# Side-chain edits in a minibinder against antibiotic biosynthesis monooxygenase

A loop proline, just ahead of a strand with exposed backbone, marked the binding site on antibiotic biosynthesis monooxygenase from Pseudomonadota. Beside it lay a hydrophobic patch flanked by acidic residues. All structures and binding effects described here were computed, and none was measured.

Target sequence: MTMVWVDLKPGEGGVQPILDFLTEILPDTRSFDGCQDLKVYIEGDGEGIVFIEYWDSAELYQRYLNWRTETGVLDRLVEMLAAPPIIRIAEDSGV

Starting binder, 83 residues: SKKRKERLRAMKLLFLAVTPLQVAQIALKEGKEDIVKELIEATGAAMKEIENVEEPELKARYKELKAFYEELKKELEEYKKNQ

The predicted pose of the binder on its target:
């Protein structure tokens, strides 16, 4: 099980346009091969949007990301951000 | 504006470049040498497109990315040496 943590900094439009867009696209994410769970959280009063995701493997997550890049969805997301997304990918430690 | 479009492109490419390195780090621990090589090459291509960013925050992110990229290439060569 691979954990994927992503942090987004909303741009001038704030958090709501991003949440609206995520509502549109995340059903396909949750259906993508290898996606086991995905939850979205708001930091503070909208200073950040945090994804906590669980995938069967890091390679399946990379395949998903390639797909979102090819479809132009990533471009649409980045237009709503103030900074590059931060990502951390980690494996289950077994403890 | 043209500056805004360049900034958005750099933001996207920084994210797209760092993610394969994190995946490659995991794949290397699993001995998946060919996948690691492919991911490192993809990162190198993306880095070349953004190596000249001027904005301090993006430049700092690029420096971190480059350090990670160079370390992972070194780790791959050490792995190959021990096979």
């Amino acid at each position: 099980m691979t954990m994927v943590w992503v942090d987004l900094k909303p741009g001038e439009g704030g958090v709501q346009p991003i949440l609206d867009f995520l509502t549109e696209i995340l059903p396909d994410t949750r259906s993508f091969d290898g996606c086991q769970d995905l939850k979205v959280y708001i930091e503070g009063d909208g200073e950040g949007i945090v994804f906590i995701e669980y995938w069967d493997s890091a390679e399946l997550y990379q395949r998903y990301l390639n797909w979102r890049t090819e479809t132009g969805v990533l471009d649409r997301l980045v237009e709503m951000l103030a900074a590059p997304p931060i990502i951390r990918i980690a494996e289950d430690s077994g403890v | 504006s043209k500056k805004r479009k360049e900034r958005l492109r750099a933001m996207k490419l920084l994210f797209l470049a760092v993610t394969p390195l994190q995946v490659a780090q995991i794949a290397l621990k699993e001995g998946k040498e060919d996948i690691v090589k492919e991911l490192i090459e993809a990162t190198g291509a993306a880095m070349k497109e953004i190596e000249n960013v001027e904005e301090p925050e993006l430049k700092a992110r690029y420096k971190e990315l480059k350090a990670f990229y160079e370390e992972l290439k070194k780790e791959l060569e050490e792995y190959k040496k021990n096979q």

The binder's first helix formed most of the modelled interface, with Met11 against target Pro84 and Phe15 on the hydrophobic patch. Each mutant was compared with its parent, the best design at that point.

## The ends of the first helix and the proline loop

Following the edits Val23 to Thr, Val53 to Glu and Arg61 to Tyr, the complex showed greatly impaired predicted binding. Thr23 still lay against target Ala58 and Glu59, but hydrogen-bonded to Gln62 where valine had packed. Tyr61 kept arginine's hydrogen bond to the backbone of target Pro85 and lost that to Pro84, which binder Leu14 also left. Binder position 53 stayed off the target, and no single edit could be blamed.

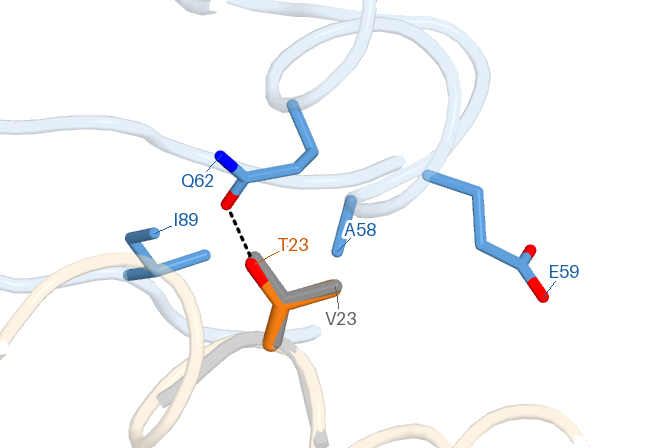
Binder Val23 to Thr, with the old side chain gray, the new one orange, and target Ala58, Glu59, Gln62 and Ile89 blue. The close-ups each come from a single predicted structure, whose polar contacts are dashed; the description keeps to bonds found in a majority of the models.

Predicted binding strength for the Leu8 to Ser and Lys12 to Glu mutant seemed level with the parent, which was retained. Ser8 kept target Glu79 but no longer reached Val78. Glu12 touched that valine instead, while replacing the salt bridge to target Asp75 with a like-charge pairing. The bridge therefore appeared dispensable in this setting.

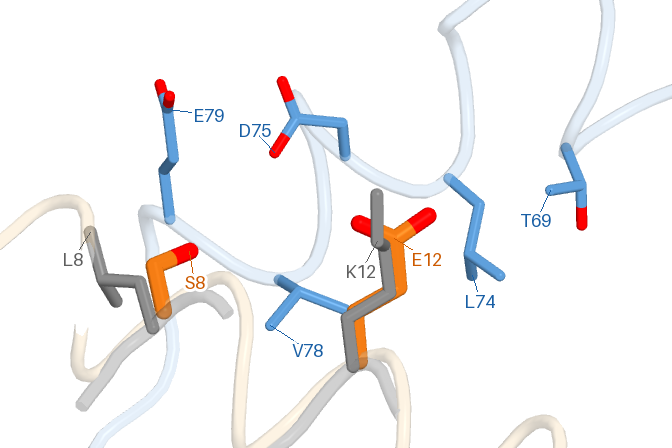
Binder Lys12 to Glu and Leu8 to Ser, near target Leu74, Asp75, Val78 and Glu79.

The Val18 to Ala and Val53 to Ile mutant gained predicted affinity and became the parent. Binder position 18 only grazed target Ile87 with either side chain, and position 53 made no lasting contact. Binder Arg61 lost its hold on target Pro84 and Pro85, so the contacts did not explain the gain.

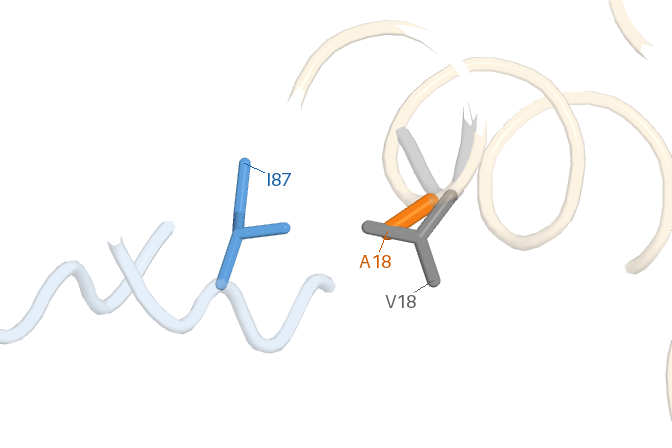
Binder Val18 to Ala, beside target Ile87.

Following Leu13 to Tyr, Ala42 to Lys and Arg61 to Gln, the complex showed improved modelled binding, and all three edits were carried forward. Tyr13 remained off the target, Lys42 newly brushed target Gln62 and Asn66, and Gln61 lightly touched target Pro84 and Ile86. Binder Ile35 settled against target Glu59, while binder Lys12 left target Leu74. Small adjustments at the rim may have helped, but no edit was tested alone.

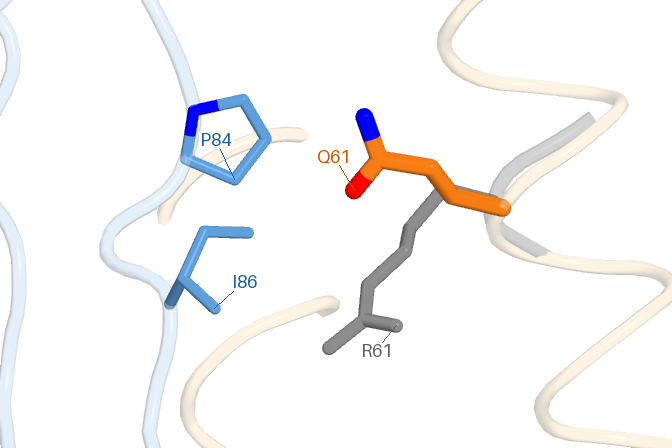
Binder Arg61 to Gln, near target Pro84 and Ile86.

## The strand edge, central patch and supporting helices

Computed binding strength for the Leu16 to Asn and Gln22 to Ile mutant seemed lower than for the parent. Leu16 had covered target Leu65, Thr69 and Leu74, whereas asparagine only hydrogen-bonded to Thr69. Ile22 still rested on target Ile89 but lacked the amide that had bonded to the backbone of Ile87 and Ile89. Either the lost nonpolar cover or the unpaired strand edge could have accounted for the decline.

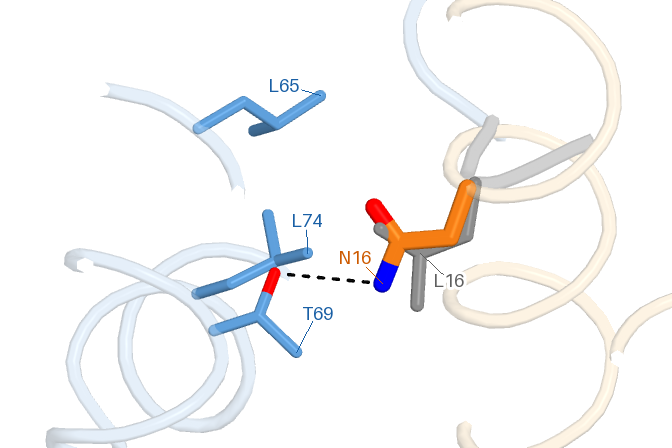
Binder Leu16 to Asn, near target Leu65, Thr69 and Leu74.

The Glu33 to Ala and Ala46 to Met mutant lost predicted affinity. Both positions lay in the binder's second helix, without stable target contact before or after. Binder Leu16, Ile35 and Leu39 nevertheless parted from target Thr69, Glu59 and Gln62, respectively, suggesting an indirect effect on how the helices sat.

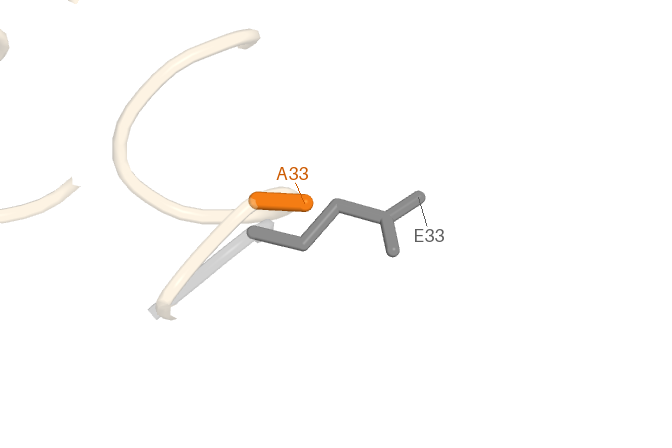
Binder Glu33 to Ala, with no target residue close enough to draw.

Following Glu6 to Ala, Ala46 to Met and Lys81 to Ala, the complex showed impaired computed binding. None of these positions engaged the target, yet binder Leu16 and Ile35 again lost target Thr69 and Glu59. Met46, shared with the preceding mutant, was a plausible cause, although it was never isolated.

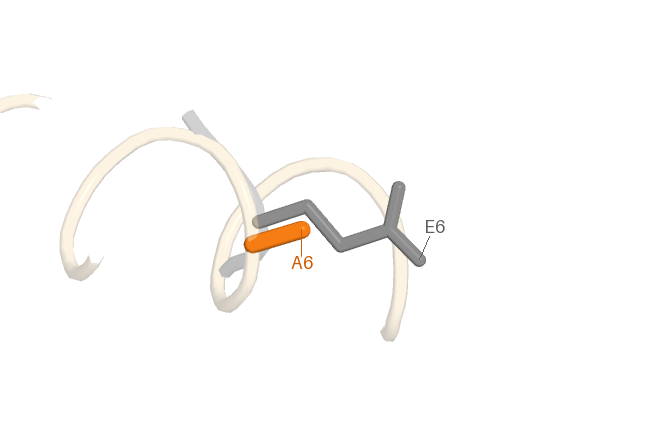
Binder Glu6 to Ala, with no target residue within drawing range.

Predicted binding strength for the Leu8 to His, Leu16 to His and Ala18 to Trp mutant seemed far lower than for the parent. His8 gave up target Val78, and His16 gave up target Leu65 while forming a hydrogen bond to Thr69. Despite its bulk, Trp18 only skimmed target Ile87. As with Asn16, a polar bond may have been a poor exchange for hydrophobic packing.

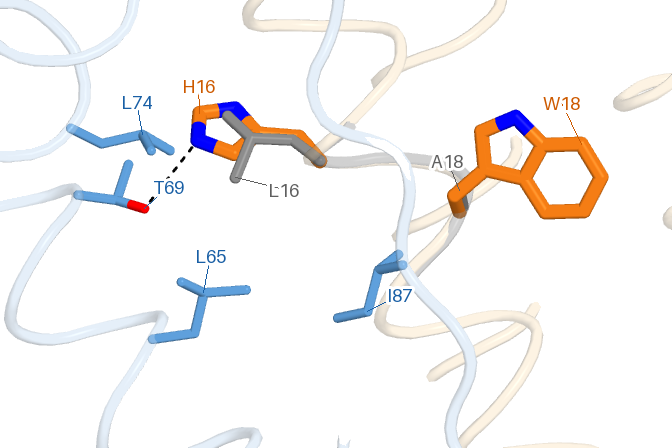
Binder Leu16 to His and Ala18 to Trp, near target Leu65, Thr69, Leu74 and Ile87.

## The acidic rim and adjoining hydrophobic surface

The Pro20 to Ala, Ala27 to Asp and Glu55 to Asp mutant roughly kept its predicted affinity and was not carried forward. Ala20 made less contact with target Gln62 than proline had, and Asp55 stayed clear of the interface. Asp27 came up against target Glu59 despite their like charges, perhaps tolerated because solvent screens charges at a rim.

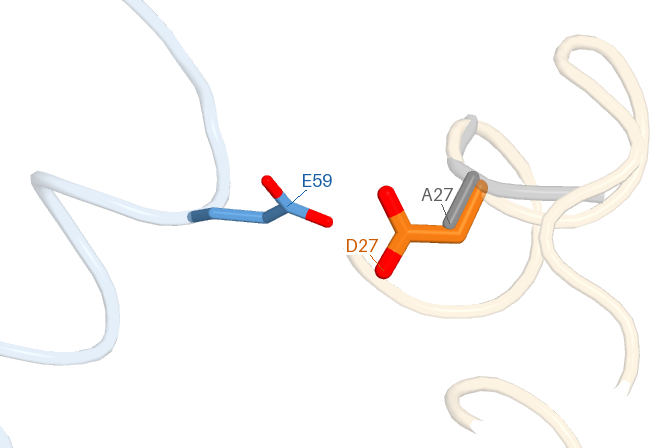
Binder Ala27 to Asp, beside target Glu59.

Following Phe15 to Trp, Leu39 to Ile and Lys42 to Arg, the complex showed severely impaired modelled binding. Phe15 had fitted among target Leu65, Leu74, Pro85 and Ile87. The larger indole reached target Leu77 and Val78 but left Leu65, and binder Leu16 lost target Leu74. Binder positions 39 and 42 also withdrew from target Gln62. An oversized ring may have disturbed the central packing, though the second-helix edits could have contributed.

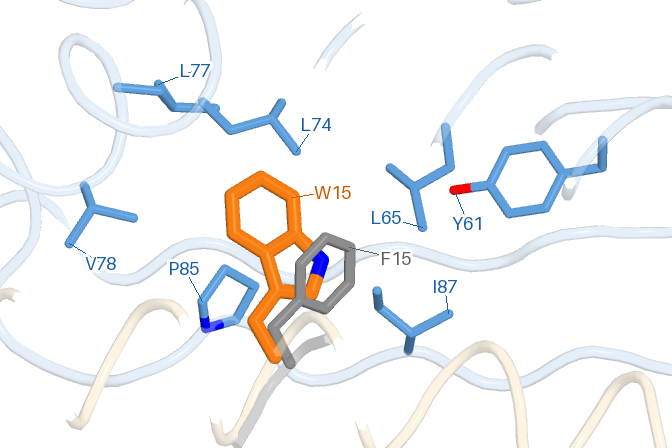
Binder Phe15 to Trp, among target Leu65, Leu74, Leu77, Val78, Pro85 and Ile87.

Expected binding strength for the Arg4 to Lys, Thr19 to Ala and Ile53 to Glu mutant seemed level with the parent, which was kept. Ala19 retained target Ile87 but relinquished Tyr61 and Leu65. Lys4 lost only a marginal contact with target Glu79, and Glu53 stayed outside the interface. Threonine's extra reach thus appeared unnecessary here.

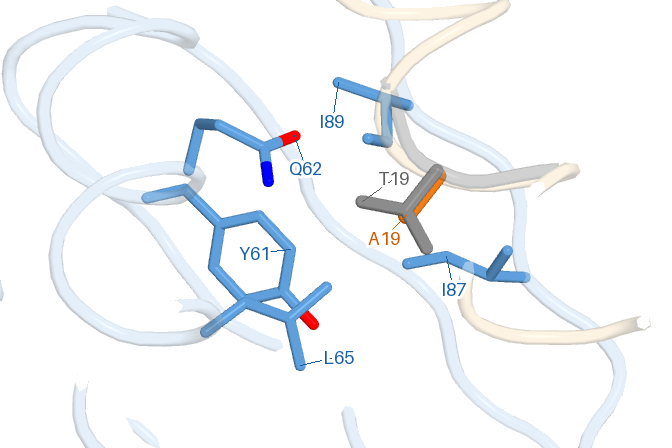
Binder Thr19 to Ala, near target Tyr61, Leu65 and Ile87.

The Arg4 to Glu and Lys32 to Tyr mutant lost much of its predicted affinity. Tyr32 merely grazed target Glu59, where lysine had formed a salt bridge, and Glu4 lacked arginine's faint contact with target Glu79. Both edits removed positive charge near acidic target residues, which suggested an electrostatic penalty.

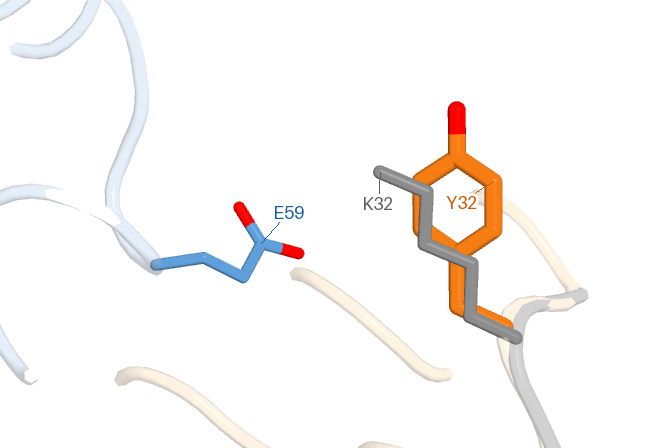
Binder Lys32 to Tyr, beside target Glu59.

## Along the face of the first helix

Following Lys12 to Arg, Gln22 to Ser and Gln61 to Phe, the complex showed greatly impaired computed binding. Arg12 preserved the salt bridge to target Asp75, and Phe61 lay against target Pro84. Ser22, probably too short, lost the hydrogen bonds to the backbone of target Ile87 and Ile89, while binder Leu16, Pro20 and Val23 shed packing. The parallel with Ile22 pointed to the strand bonds without proving their role.

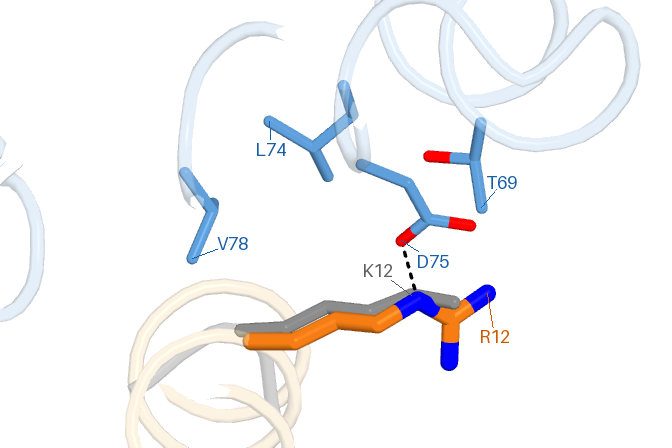
Binder Lys12 to Arg, near target Thr69, Leu74, Asp75 and Val78.

Modelled binding strength for the Phe15 to Val and Thr19 to Trp mutant seemed lower than for the parent. Val15 fell short of target Leu65, which binder Leu16 also lost. Trp19 stayed on that leucine but exchanged target Tyr61 and Ile87 for Gln62 and Asn66. Bulk placed one turn along the helix apparently did not replace the phenyl ring.

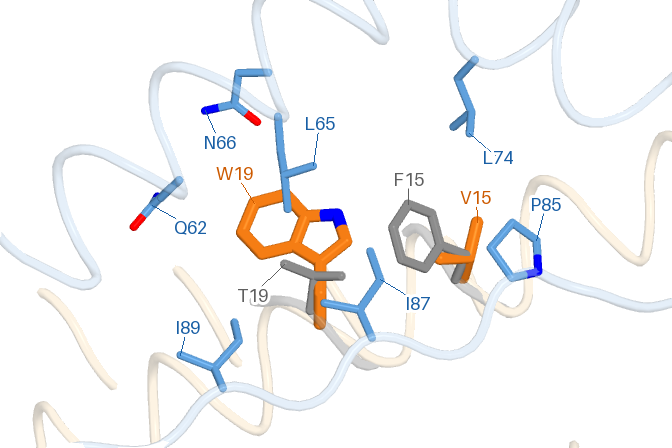
Binder Thr19 to Trp and Phe15 to Val, near target Gln62, Leu65, Asn66, Leu74, Pro85 and Ile87.

The Leu16 to Ile and Pro20 to Phe mutant kept about the same predicted affinity and did not replace the parent. Ile16 held target Leu74 but lost Leu65 and Thr69, while Phe20 took over proline's contact with target Gln62. Set beside Asn16 and His16, this hinted that nonpolar character mattered more than exact contacts, although the accompanying edits differed.

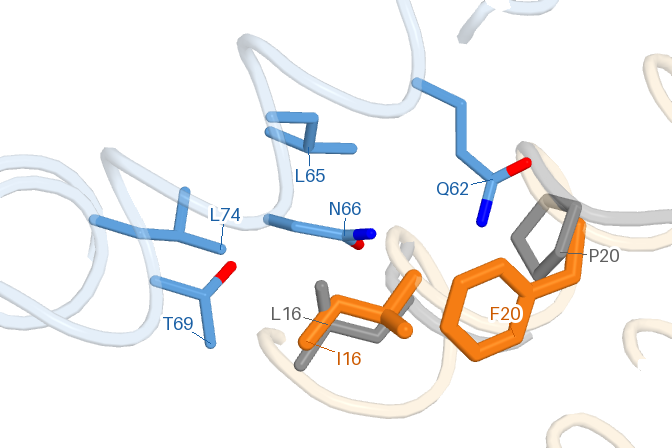
Binder Leu16 to Ile and Pro20 to Phe, near target Gln62, Leu65, Thr69 and Leu74.

Following Val23 to Trp, Lys32 to His and Lys42 to Thr, the complex showed impaired predicted binding. Trp23 added target Gln62 to valine's contacts with Ala58 and Glu59, but neither His32 nor Thr42 engaged the target. As with Tyr32, losing the salt bridge to target Glu59 was a likely contributor.

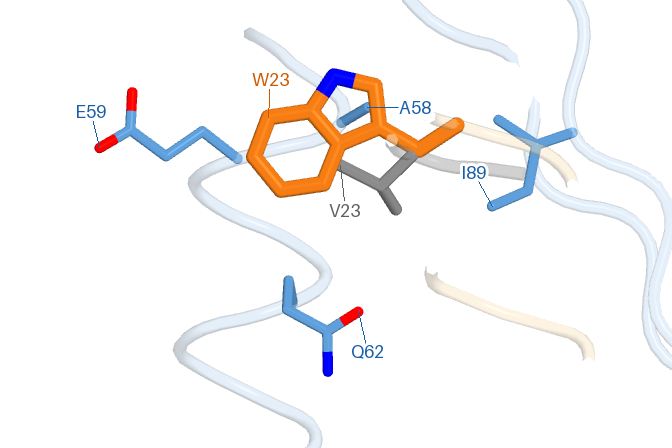
Binder Val23 to Trp, near target Ala58, Glu59, Gln62 and Ile89.

## The whole interface

The best design carried Leu13 to Tyr, Val18 to Ala, Ala42 to Lys, Val53 to Ile and Arg61 to Gln. It was predicted to bind far better than the starting binder, with a confidently modelled interface.

Final binder: SKKRKERLRAMKYLFLAATPLQVAQIALKEGKEDIVKELIEKTGAAMKEIENIEEPELKAQYKELKAFYEELKKELEEYKKNQ

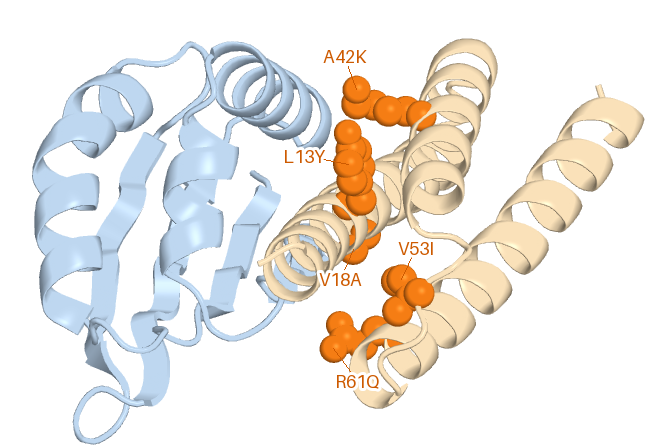
The final complex, with the target pale blue, the binder pale orange and side chains that differ from the start as orange spheres.

The predictions favored preserving the center of the interface, as the retained edits all lay at its margin or beyond. That center comprised binder Met11 and Leu14, both unedited, against target Pro84, together with a phenyl ring at position 15 and an aliphatic residue at 16 over the target's Leu65 and Leu74 patch. They also favored binder Gln22, whose amide paired with the backbone of target Ile87 and Ile89, and a positive Lys32 opposite target Glu59. Binder positions 8, 12, 19, 20 and 27 tolerated some change.

Because edits always came in groups, these preferences remained inferences. The predictions argued against resizing binder Phe15, making position 16 polar, giving up the amide at 22 or the charge at 32, and placing methionine at 46.